The target was a C40 family peptidase from a Saprospiraceae bacterium. The site considered here lay across several of its helices and the neighbouring loops, a surface mixing hydrophobic and charged side chains.

Target sequence: MTSSIPKSDVNGSTSPWHSEKVSIQSKEDKLRLVIITLAREMKGSKYRKAGKKPGGFDCSGLVQYVYGRMEMPMAASADAQSQQVKKIKAKNAKPGDLLFFGTKSRIQHVGIVTENEDDHFLMVHSSSTLGVIEEDILTSEYWMDRLQFAASLTAIQKKLKQGDKKENEK

The starting design was a 69-residue minibinder with the sequence: QEEEEEEEEEEELLEDMESVKKALKKVVKEVKESINPDDEEGFFEGLENLVRIMRLLARLERAEEELSQ

Backbone model:
Amino acid sequence: MTSSIPKSDVNGSTSPWHSEKVSIQSKEDKLRLVIITLAREMKGSKYRKAGKKPGGFDCSGLVQYVYGRMEMPMAASADAQSQQVKKIKAKNAKPGDLLFFGTKSRIQHVGIVTENEDDHFLMVHSSSTLGVIEEDILTSEYWMDRLQFAASLTAIQKKLKQGDKKENEK
Amino acid sequence: QEEEEEEEEEEELLEDMESVKKALKKVVKEVKESINPDDEEGFFEGLENLVRIMRLLARLERAEEELSQ
């Protein structure tokens, strides 16, 4: 039994991703931490149709802003973003992944997963009524009824990084 | 007379905020480059710095929006 105590020799402002003995050696885990931390910093921003900056975001604009800070440019609408990605089952989403909502034929909303545990499934998203909030979708009939699939942060990153490095050939 | 002075001061403030915002965006780019996944101590320090700068940018953009109304 290596440790059951949460990390915390650091100020409370530091993420709990401190490696107590743990295998946070992957670049993936660190990227996920950056994405969810940035997403959470946007809470309190207003909703704005076609908004892409902290003064106002729509759902896909928030994703564009957060992912874009880490050199992952995303399309300008939730539906177009859903076509950029490889779909995974929503239950398998990890922190930093995207959640897509709507109908099977048309995606209408997107959020950024921040936590996915047995008893809660949190996302940060720009709600048209509340602006950028973090909420548990497991307690929301509205979102659970509309949840279609998720998309992997790292699969998106891999694809974009390869394309970005090779763009000079054109 | 005083309305014209207030309008001119407001425009100067918006220009100053735009200049600071541009400088902070350059710093964000530099700090992002210092976030090294292979250096756990440097990684968290870099992430904290990035968050602080992005928080300042968000405040500026909100204030800018409010001033432009």

Nothing was measured in the laboratory, and every structure and outcome described here was computed. The starting design could not be placed reliably on the target.

The first step made p.Glu2Gly, near the beginning of the binder's first helix, where no contacts could be assigned. With this substitution, predicted binding was comparable to that of the start. The placement remained uncertain, and the starting design was retained.

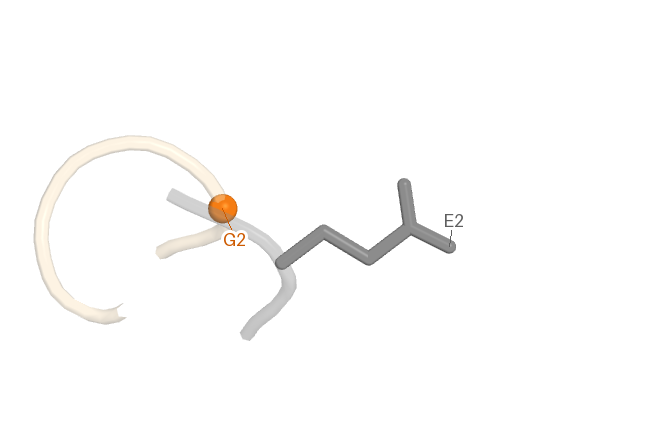
Close-up of p.Glu2Gly, with no target residue near enough to draw; close-ups show the old side chain in gray, the new in orange and target residues in blue. Each close-up shows one of several predicted models, with close polar atoms joined by dashes; the text counts only contacts that most of the models share.

Step 2 combined p.Glu40Phe and p.Glu61Tyr, exchanging acids of the second helix, neither with a known partner, for aromatic rings. This variant underperformed the start in predicted binding and was discarded. No reliable pose emerged to explain why.

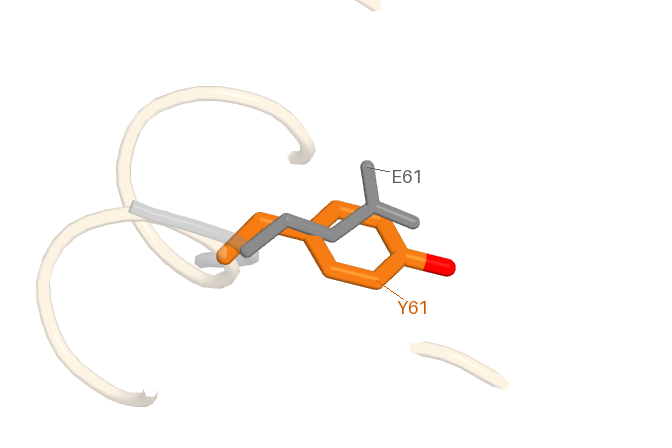
Close-up of p.Glu61Tyr, with no target residue near enough to draw.

Step 3 shortened two second-helix side chains, also without assignable contacts, through p.Glu40Asp and p.Leu47Val. The expectation from the model was weaker binding, and the pair was dropped. Both new residues favor helices less than the old, but without a dependable pose the cause stayed open.

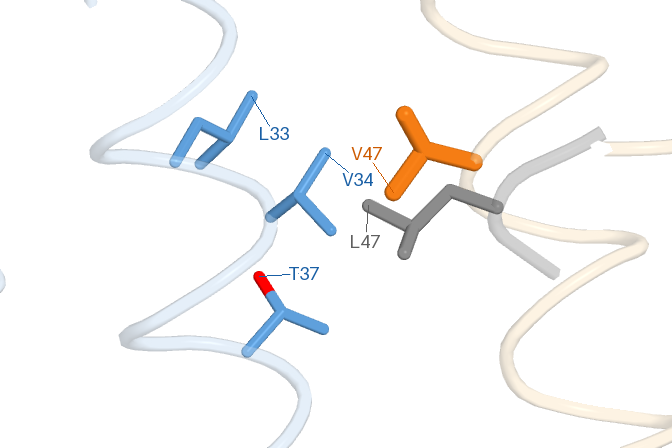
Close-up of p.Leu47Val with target Leu33, Val34 and Thr37.

Step 4 brought p.Asp39Ser in the binder's loop together with p.Glu40Lys, p.Leu50Pro and p.Arg62Asn in the second helix, all lacking established partners. Judged against the start, the variant's predicted hold was looser, and it was set aside. Proline may have disturbed the helix, although it was not tested alone and the pose remained unresolved.

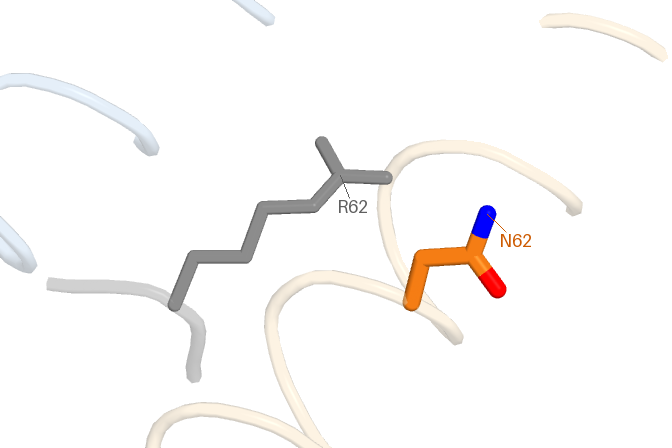
Close-up of p.Arg62Asn, with no target residue near enough to draw.

Step 5 paired p.Leu24Phe in the first helix with p.Glu48Arg in the second, where contacts were likewise unknown. The pair was a likely improvement in binding and became the best design so far. A credible pose now appeared, with binder Phe24 resting against target Tyr65, while binder Arg48 found no lasting partner. The ring may have supplied an anchor, but the charge reversal could also have contributed.

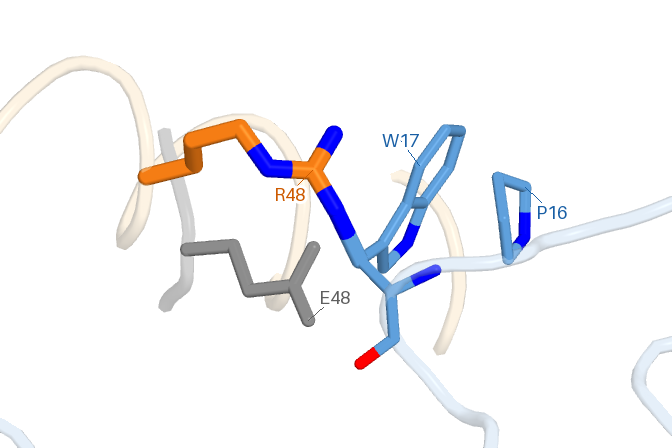
Close-up of p.Glu48Arg with target Pro16 and Trp17.

Step 6 introduced p.Ser34Arg and p.Arg55Leu. Binder Ser34, in the first helix, had grazed target Lys30, and Arg55, in the second, had formed a salt bridge with target Glu41. With both made, binding was predicted to be much poorer, and neither was kept. The pose became unreliable, perhaps because leucine could not pair with Glu41, or because the new arginine brought positive charge near Lys30.

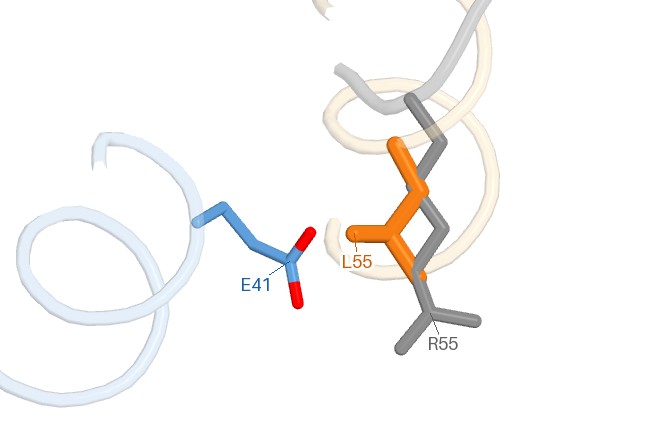
Close-up of p.Arg55Leu with target Glu41.

Step 7 made p.Phe43Gln alone, at a second-helix position whose ring had lain against target Lys30 and Val34. The variant fell far short of the best design so far in predicted binding and was rejected. It had no dependable placement, suggesting that a polar amide could not replace the ring's hydrophobic cover of the valine and the lysine's aliphatic stem.

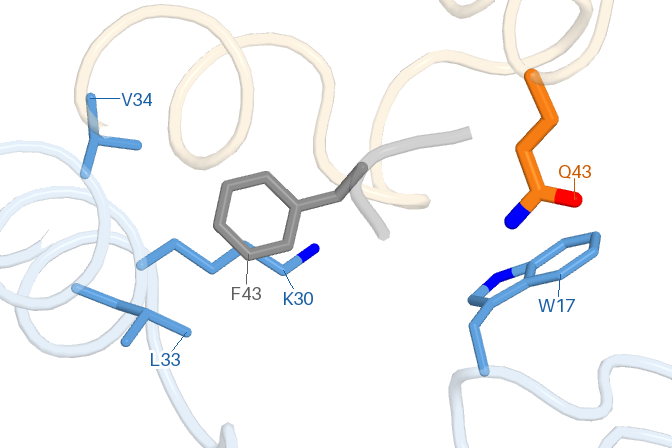
Close-up of p.Phe43Gln with target Trp17, Lys30, Leu33 and Val34.

Step 8 made p.Met54Tyr in the second helix, where methionine had touched target Leu38 and Glu41. The model indicated that this greatly strengthened binding, and the variant became the best design so far. Tyr54 kept those neighbours, reached target Met42, Tyr65 and Arg69, and hydrogen-bonded to the backbone of Leu38. The pose shifted, bringing binder Val28 onto target Met70, Ala58 onto Pro54 and Glu61 into a hydrogen bond with Tyr65, while binder Val31 left target Val34 and Leu47 left Thr37. Tyrosine probably suited this spot by offering both a broad packing face and a hydroxyl able to bond to the backbone.

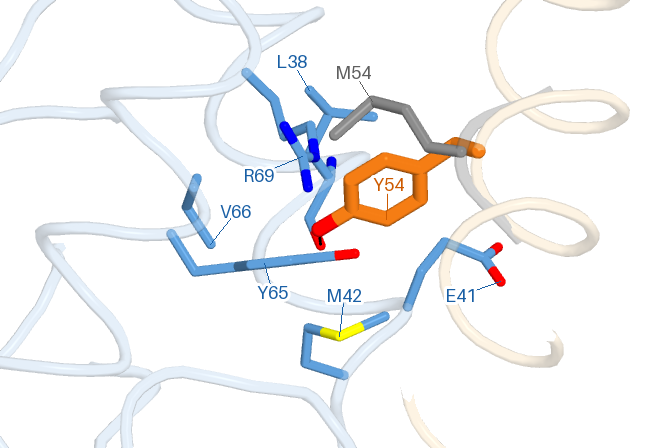
Close-up of p.Met54Tyr with target Leu38, Glu41, Met42, Tyr65, Val66 and Arg69.

Step 9 tried p.Glu61Tyr by itself. The glutamate had packed against and hydrogen-bonded to target Tyr65, and had formed a salt bridge with Arg69. Against the best design so far, the variant's computed hold was much looser, and it was dropped. The tyrosine lay on target Lys53 and Pro54 instead. Binder Tyr54 lost its backbone hydrogen bond, Val28 left target Met70 and Arg62 left Pro54. In this background, the new packing apparently could not repay those losses.

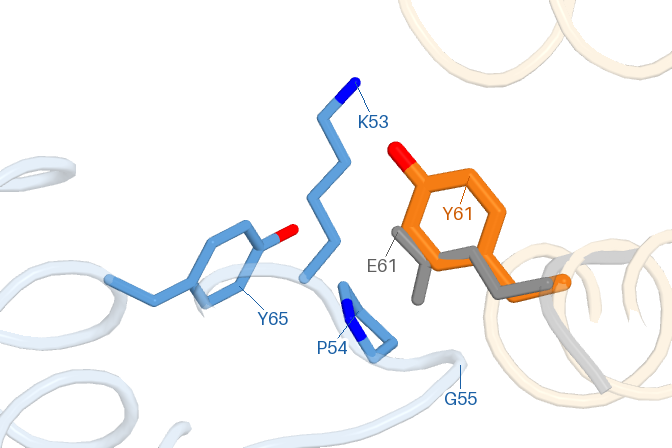
Close-up of p.Glu61Tyr with target Lys53, Pro54, Gly55 and Tyr65.

Step 10 combined p.Lys32Glu in the first helix with p.Glu40Gln, p.Leu47Phe and p.Glu65Ile in the second. Binder Lys32 had touched target Met70 and paired with Glu71, Glu40 had hydrogen-bonded to Gln25, Leu47 had contacted Leu33 and Val34, and Glu65 had paired with Arg48. The set was probably neutral for binding and was not adopted. Phe47 reached additionally to target Thr37, Gln40 bonded to the backbone of Ile24, and the binder's loop gained contacts with Lys27 and Lys30. However, Ile65 gave up the salt bridge, and Glu32, though paired with target Lys161, sat near the like charge of Glu71. Gains and losses may have cancelled.

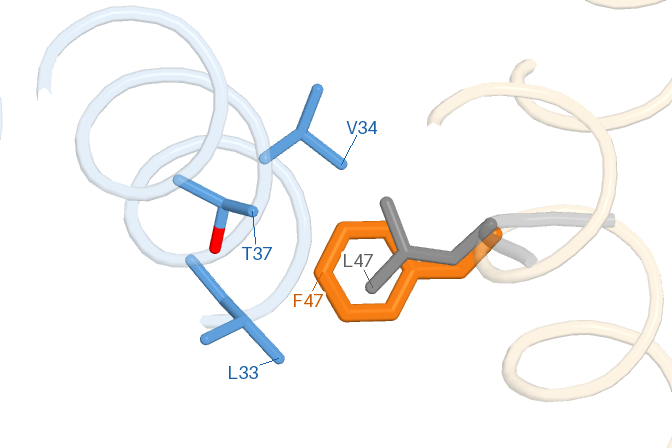
Close-up of p.Leu47Phe with target Leu33, Val34 and Thr37.

Step 11 made p.Phe24Met, p.Glu40Asp, p.Leu50Asn and p.Val51Ser. Binder Phe24 had by then settled against target Arg69, Glu40 had bonded to Gln25, Leu50 had brushed Val34, Leu38 and Met70, and Val51 had packed against Glu41. With these substitutions, much poorer binding was predicted, and the set was discarded. No trustworthy pose survived. Removing a ring and making two hydrophobic positions polar plausibly eroded the binding face, though no single culprit could be identified.

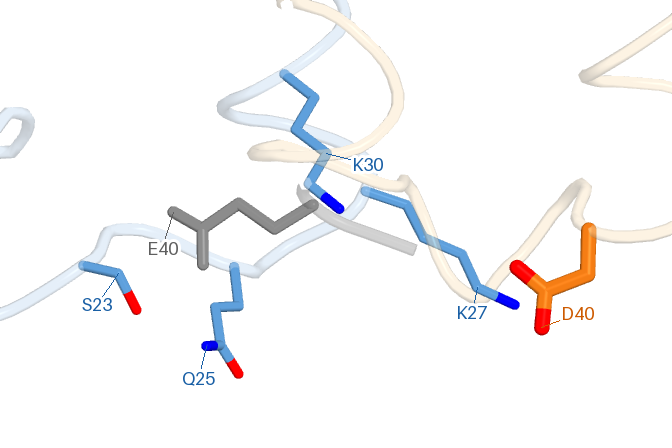
Close-up of p.Glu40Asp with target Ser23, Gln25, Lys27 and Lys30.

Step 12 joined p.Phe24His and p.Ser34Ala in the first helix, where the phenylalanine had lain on target Arg69 and the serine had only skimmed Lys30. The variant greatly underperformed the best design so far in modelled binding and was not kept. Its placement was uncertain. Since the serine's contact had been marginal, the smaller, more polar ring at position 24 was the likelier cause.

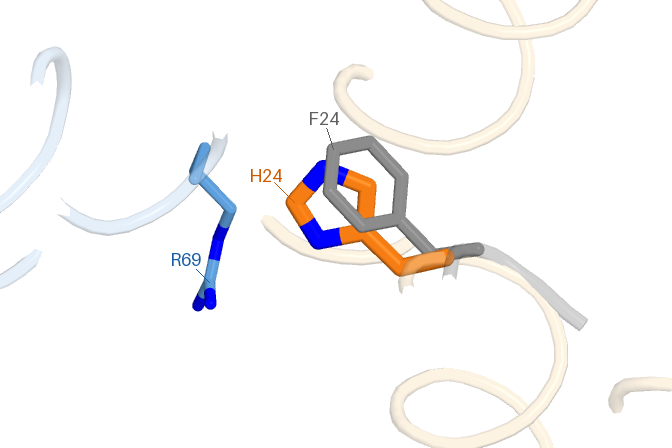
Close-up of p.Phe24His with target Arg69.

Step 13 altered the second helix with p.Phe43Asn, p.Leu47Phe, p.Ala58Met and p.Glu61Asp. Binder Phe43 had covered target Lys30 and Val34, Leu47 had met Leu33 and Val34, Ala58 had touched Pro54, and Glu61 had engaged Tyr65 and Arg69. Binding was expected to weaken sharply, and the variant was rejected. It could not be placed reliably. An amide at position 43 might have sufficed, as in step 7, so little could be learned about its companions.

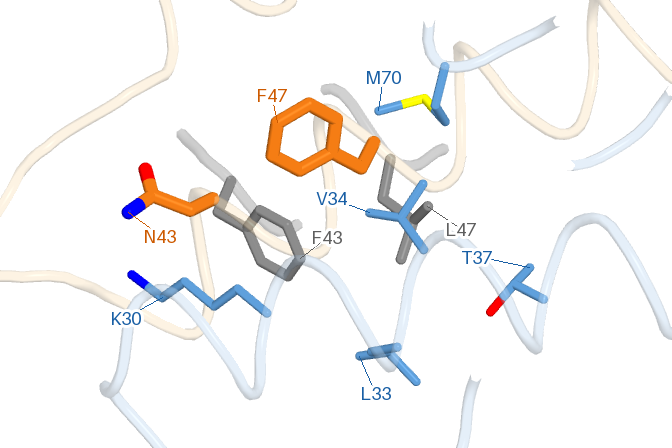
Close-up of p.Leu47Phe and p.Phe43Asn with target Lys30, Leu33, Val34, Thr37 and Met70.

Step 14 paired p.Phe24Asp with p.Glu65Gln, replacing the ring against target Arg69 and the acid bridged to target Arg48. Relative to the best design so far, the predicted hold was far looser, and both were dropped. Asp24 formed a salt bridge with Arg69, but Gln65 only brushed Arg48. Binder Leu47 regained target Thr37, while Tyr54 and Glu61 lost their hydrogen bonds and Arg62 left Pro54. The new ion pair seemingly could not offset the loss of both the ring and the old bridge.

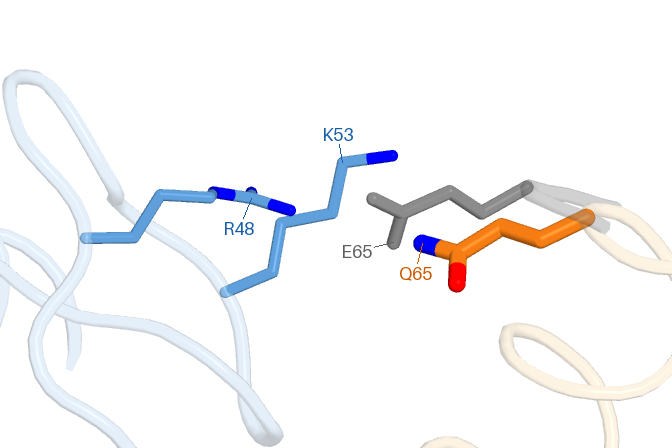
Close-up of p.Glu65Gln with target Arg48 and Lys53.

Step 15 combined p.Lys21Glu, at a first-helix position with no persistent partner, and p.Leu47Phe, where leucine had touched target Leu33 and Val34. The pair was a predicted improvement and became the best design so far. Glu21 formed a salt bridge with target Arg69, this time with binder Phe24 retained. Phe47 extended the packing to Thr37, although binder Val51 lost touch with target Glu41. Charge complementarity and fuller hydrophobic cover may both have helped.

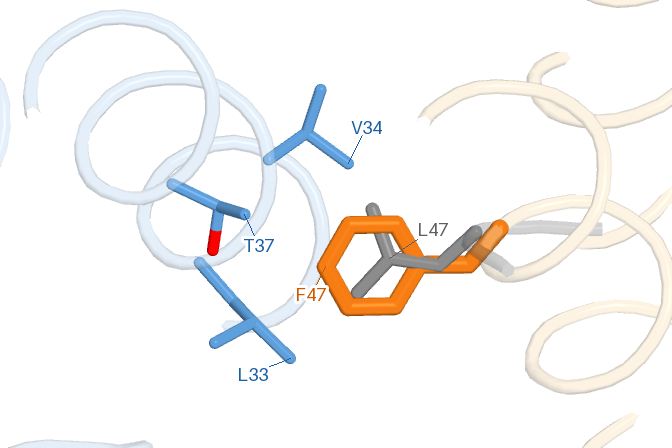
Close-up of p.Leu47Phe with target Leu33, Val34 and Thr37.

Step 16 made p.Lys32Tyr, p.Asn36Glu in the loop, p.Glu40Asn and p.Glu61Tyr. Binder Lys32 had paired with target Glu71, Asn36 had hydrogen-bonded to Lys27, Glu40 had paired with Lys30, and Glu61 had engaged Pro54, Tyr65 and Arg69. With all four made, predicted binding was better, and this became the best design so far. Tyr32 packed against target Leu31 and Met70 and hydrogen-bonded to Gln157 and the Met70 backbone. Glu36 paired with Lys27 and bonded to Lys30 through the backbone, Asn40 also bonded to Lys30, and Tyr61 again lay on Lys53 and Pro54. Binder Phe44 gained target Leu33 and Arg62 bonded to Ser45, while Leu57 left Arg69. The contrast with step 9 could mean that the other gains outweighed a cost at position 61, or that Glu21 now supplied the acid for Arg69.

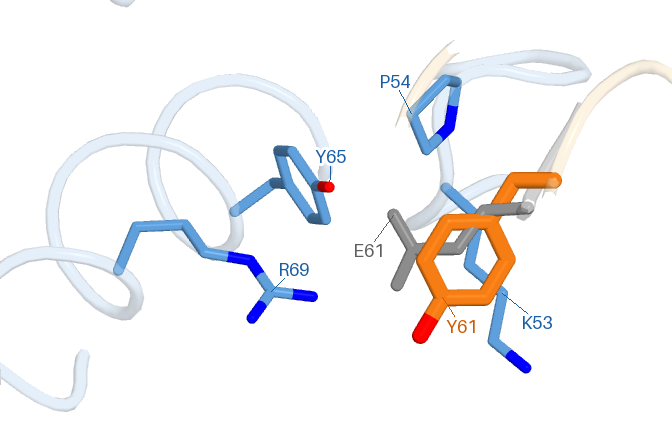
Close-up of p.Glu61Tyr with target Lys53, Pro54, Tyr65 and Arg69.

Step 17 enlarged four side chains through p.Pro37Arg, p.Leu50Phe, p.Ala58Arg and p.Tyr61Trp. Binder Pro37, in the loop, had grazed target Gln25, Lys27 and Lys30, and Leu50 had grazed Val34, Leu38 and Met70. Ala58 had rested on Pro54, and Tyr61 on Lys53 and Pro54. The variant trailed the best design so far by a wide margin in predicted binding and was discarded. Arg37 found no stable partner, Phe50 packed against target Val34 and Leu38, Arg58 bonded to the backbone of Glu41 and Lys43, and Trp61 kept only Pro54. The pose moved, and although binder Tyr32 and Glu36 gained contacts, Glu21 lost target Arg69 and Val28 lost Met70 and Glu71. The added bulk may have displaced the binder from a better fit.

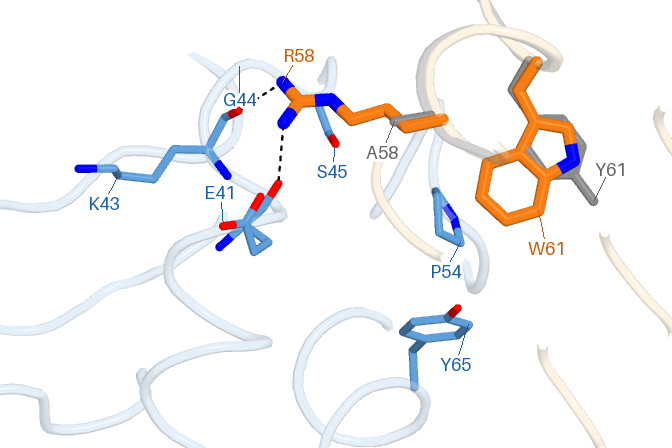
Close-up of p.Tyr61Trp and p.Ala58Arg with target Glu41, Lys43, Gly44, Ser45, Pro54 and Tyr65.

Step 18 made p.Glu6Arg, early in the first helix, where the glutamate had no regular contact with the target. Binding was expected to remain essentially unchanged, and the substitution was not adopted. The arginine found no partner either, consistent with a position outside the interface. Binder Phe44 lost contact with target Ile24, without evident consequence.

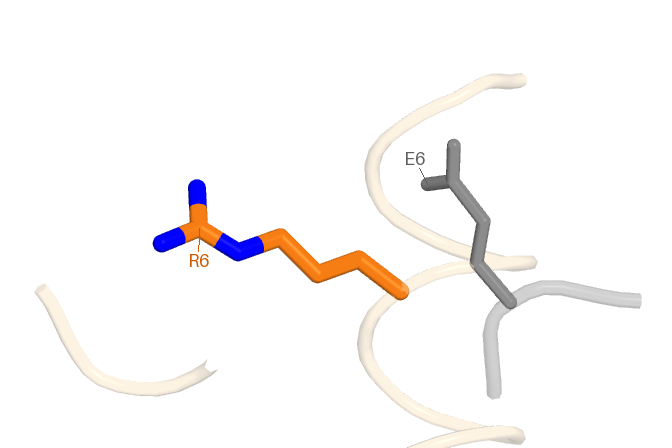
Close-up of p.Glu6Arg, with no target residue near enough to draw.

The best design overall was that of step 16, which had a confidently modelled interface and far better predicted binding than the start. It carried p.Lys21Glu, p.Leu24Phe, p.Lys32Tyr, p.Asn36Glu, p.Glu40Asn, p.Leu47Phe, p.Glu48Arg, p.Met54Tyr and p.Glu61Tyr.

Final sequence: QEEEEEEEEEEELLEDMESVEKAFKKVVKEVYESIEPDDNEGFFEGFRNLVRIYRLLARLYRAEEELSQ

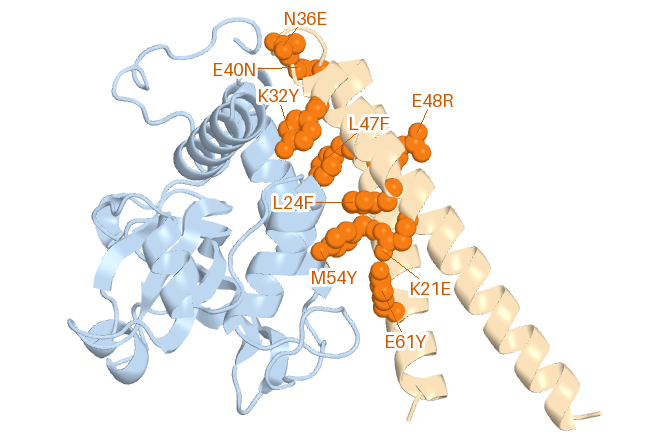
The whole final complex, with the target pale blue, the binder pale orange and side chains that differ from the start as orange spheres.

The predictions favored aromatic side chains along the target's exposed helical surface. Single substitutions gave the clearest evidence, for tyrosine at binder position 54, beside target Leu38 and Met42, and phenylalanine at 43, over Lys30 and Val34. Combined substitutions supported phenylalanine at 24 against Arg69, phenylalanine at 47 over Leu33, Val34 and Thr37, and tyrosine at 32 beside Leu31 and Met70.

Around this core, the models favored complementary charges: binder Glu21, Glu36 and Glu65 facing target Arg69, Lys27 and Arg48, and binder Arg55 facing target Glu41. Position 61 depended on context, its tyrosine appearing in an improved design only alongside other changes. The predictions argued against polar replacements for the rings at 24 and 43, against surrendering salt bridges without compensation, and against enlarging several interface residues at once where the small Ala58 and its neighbours already fitted.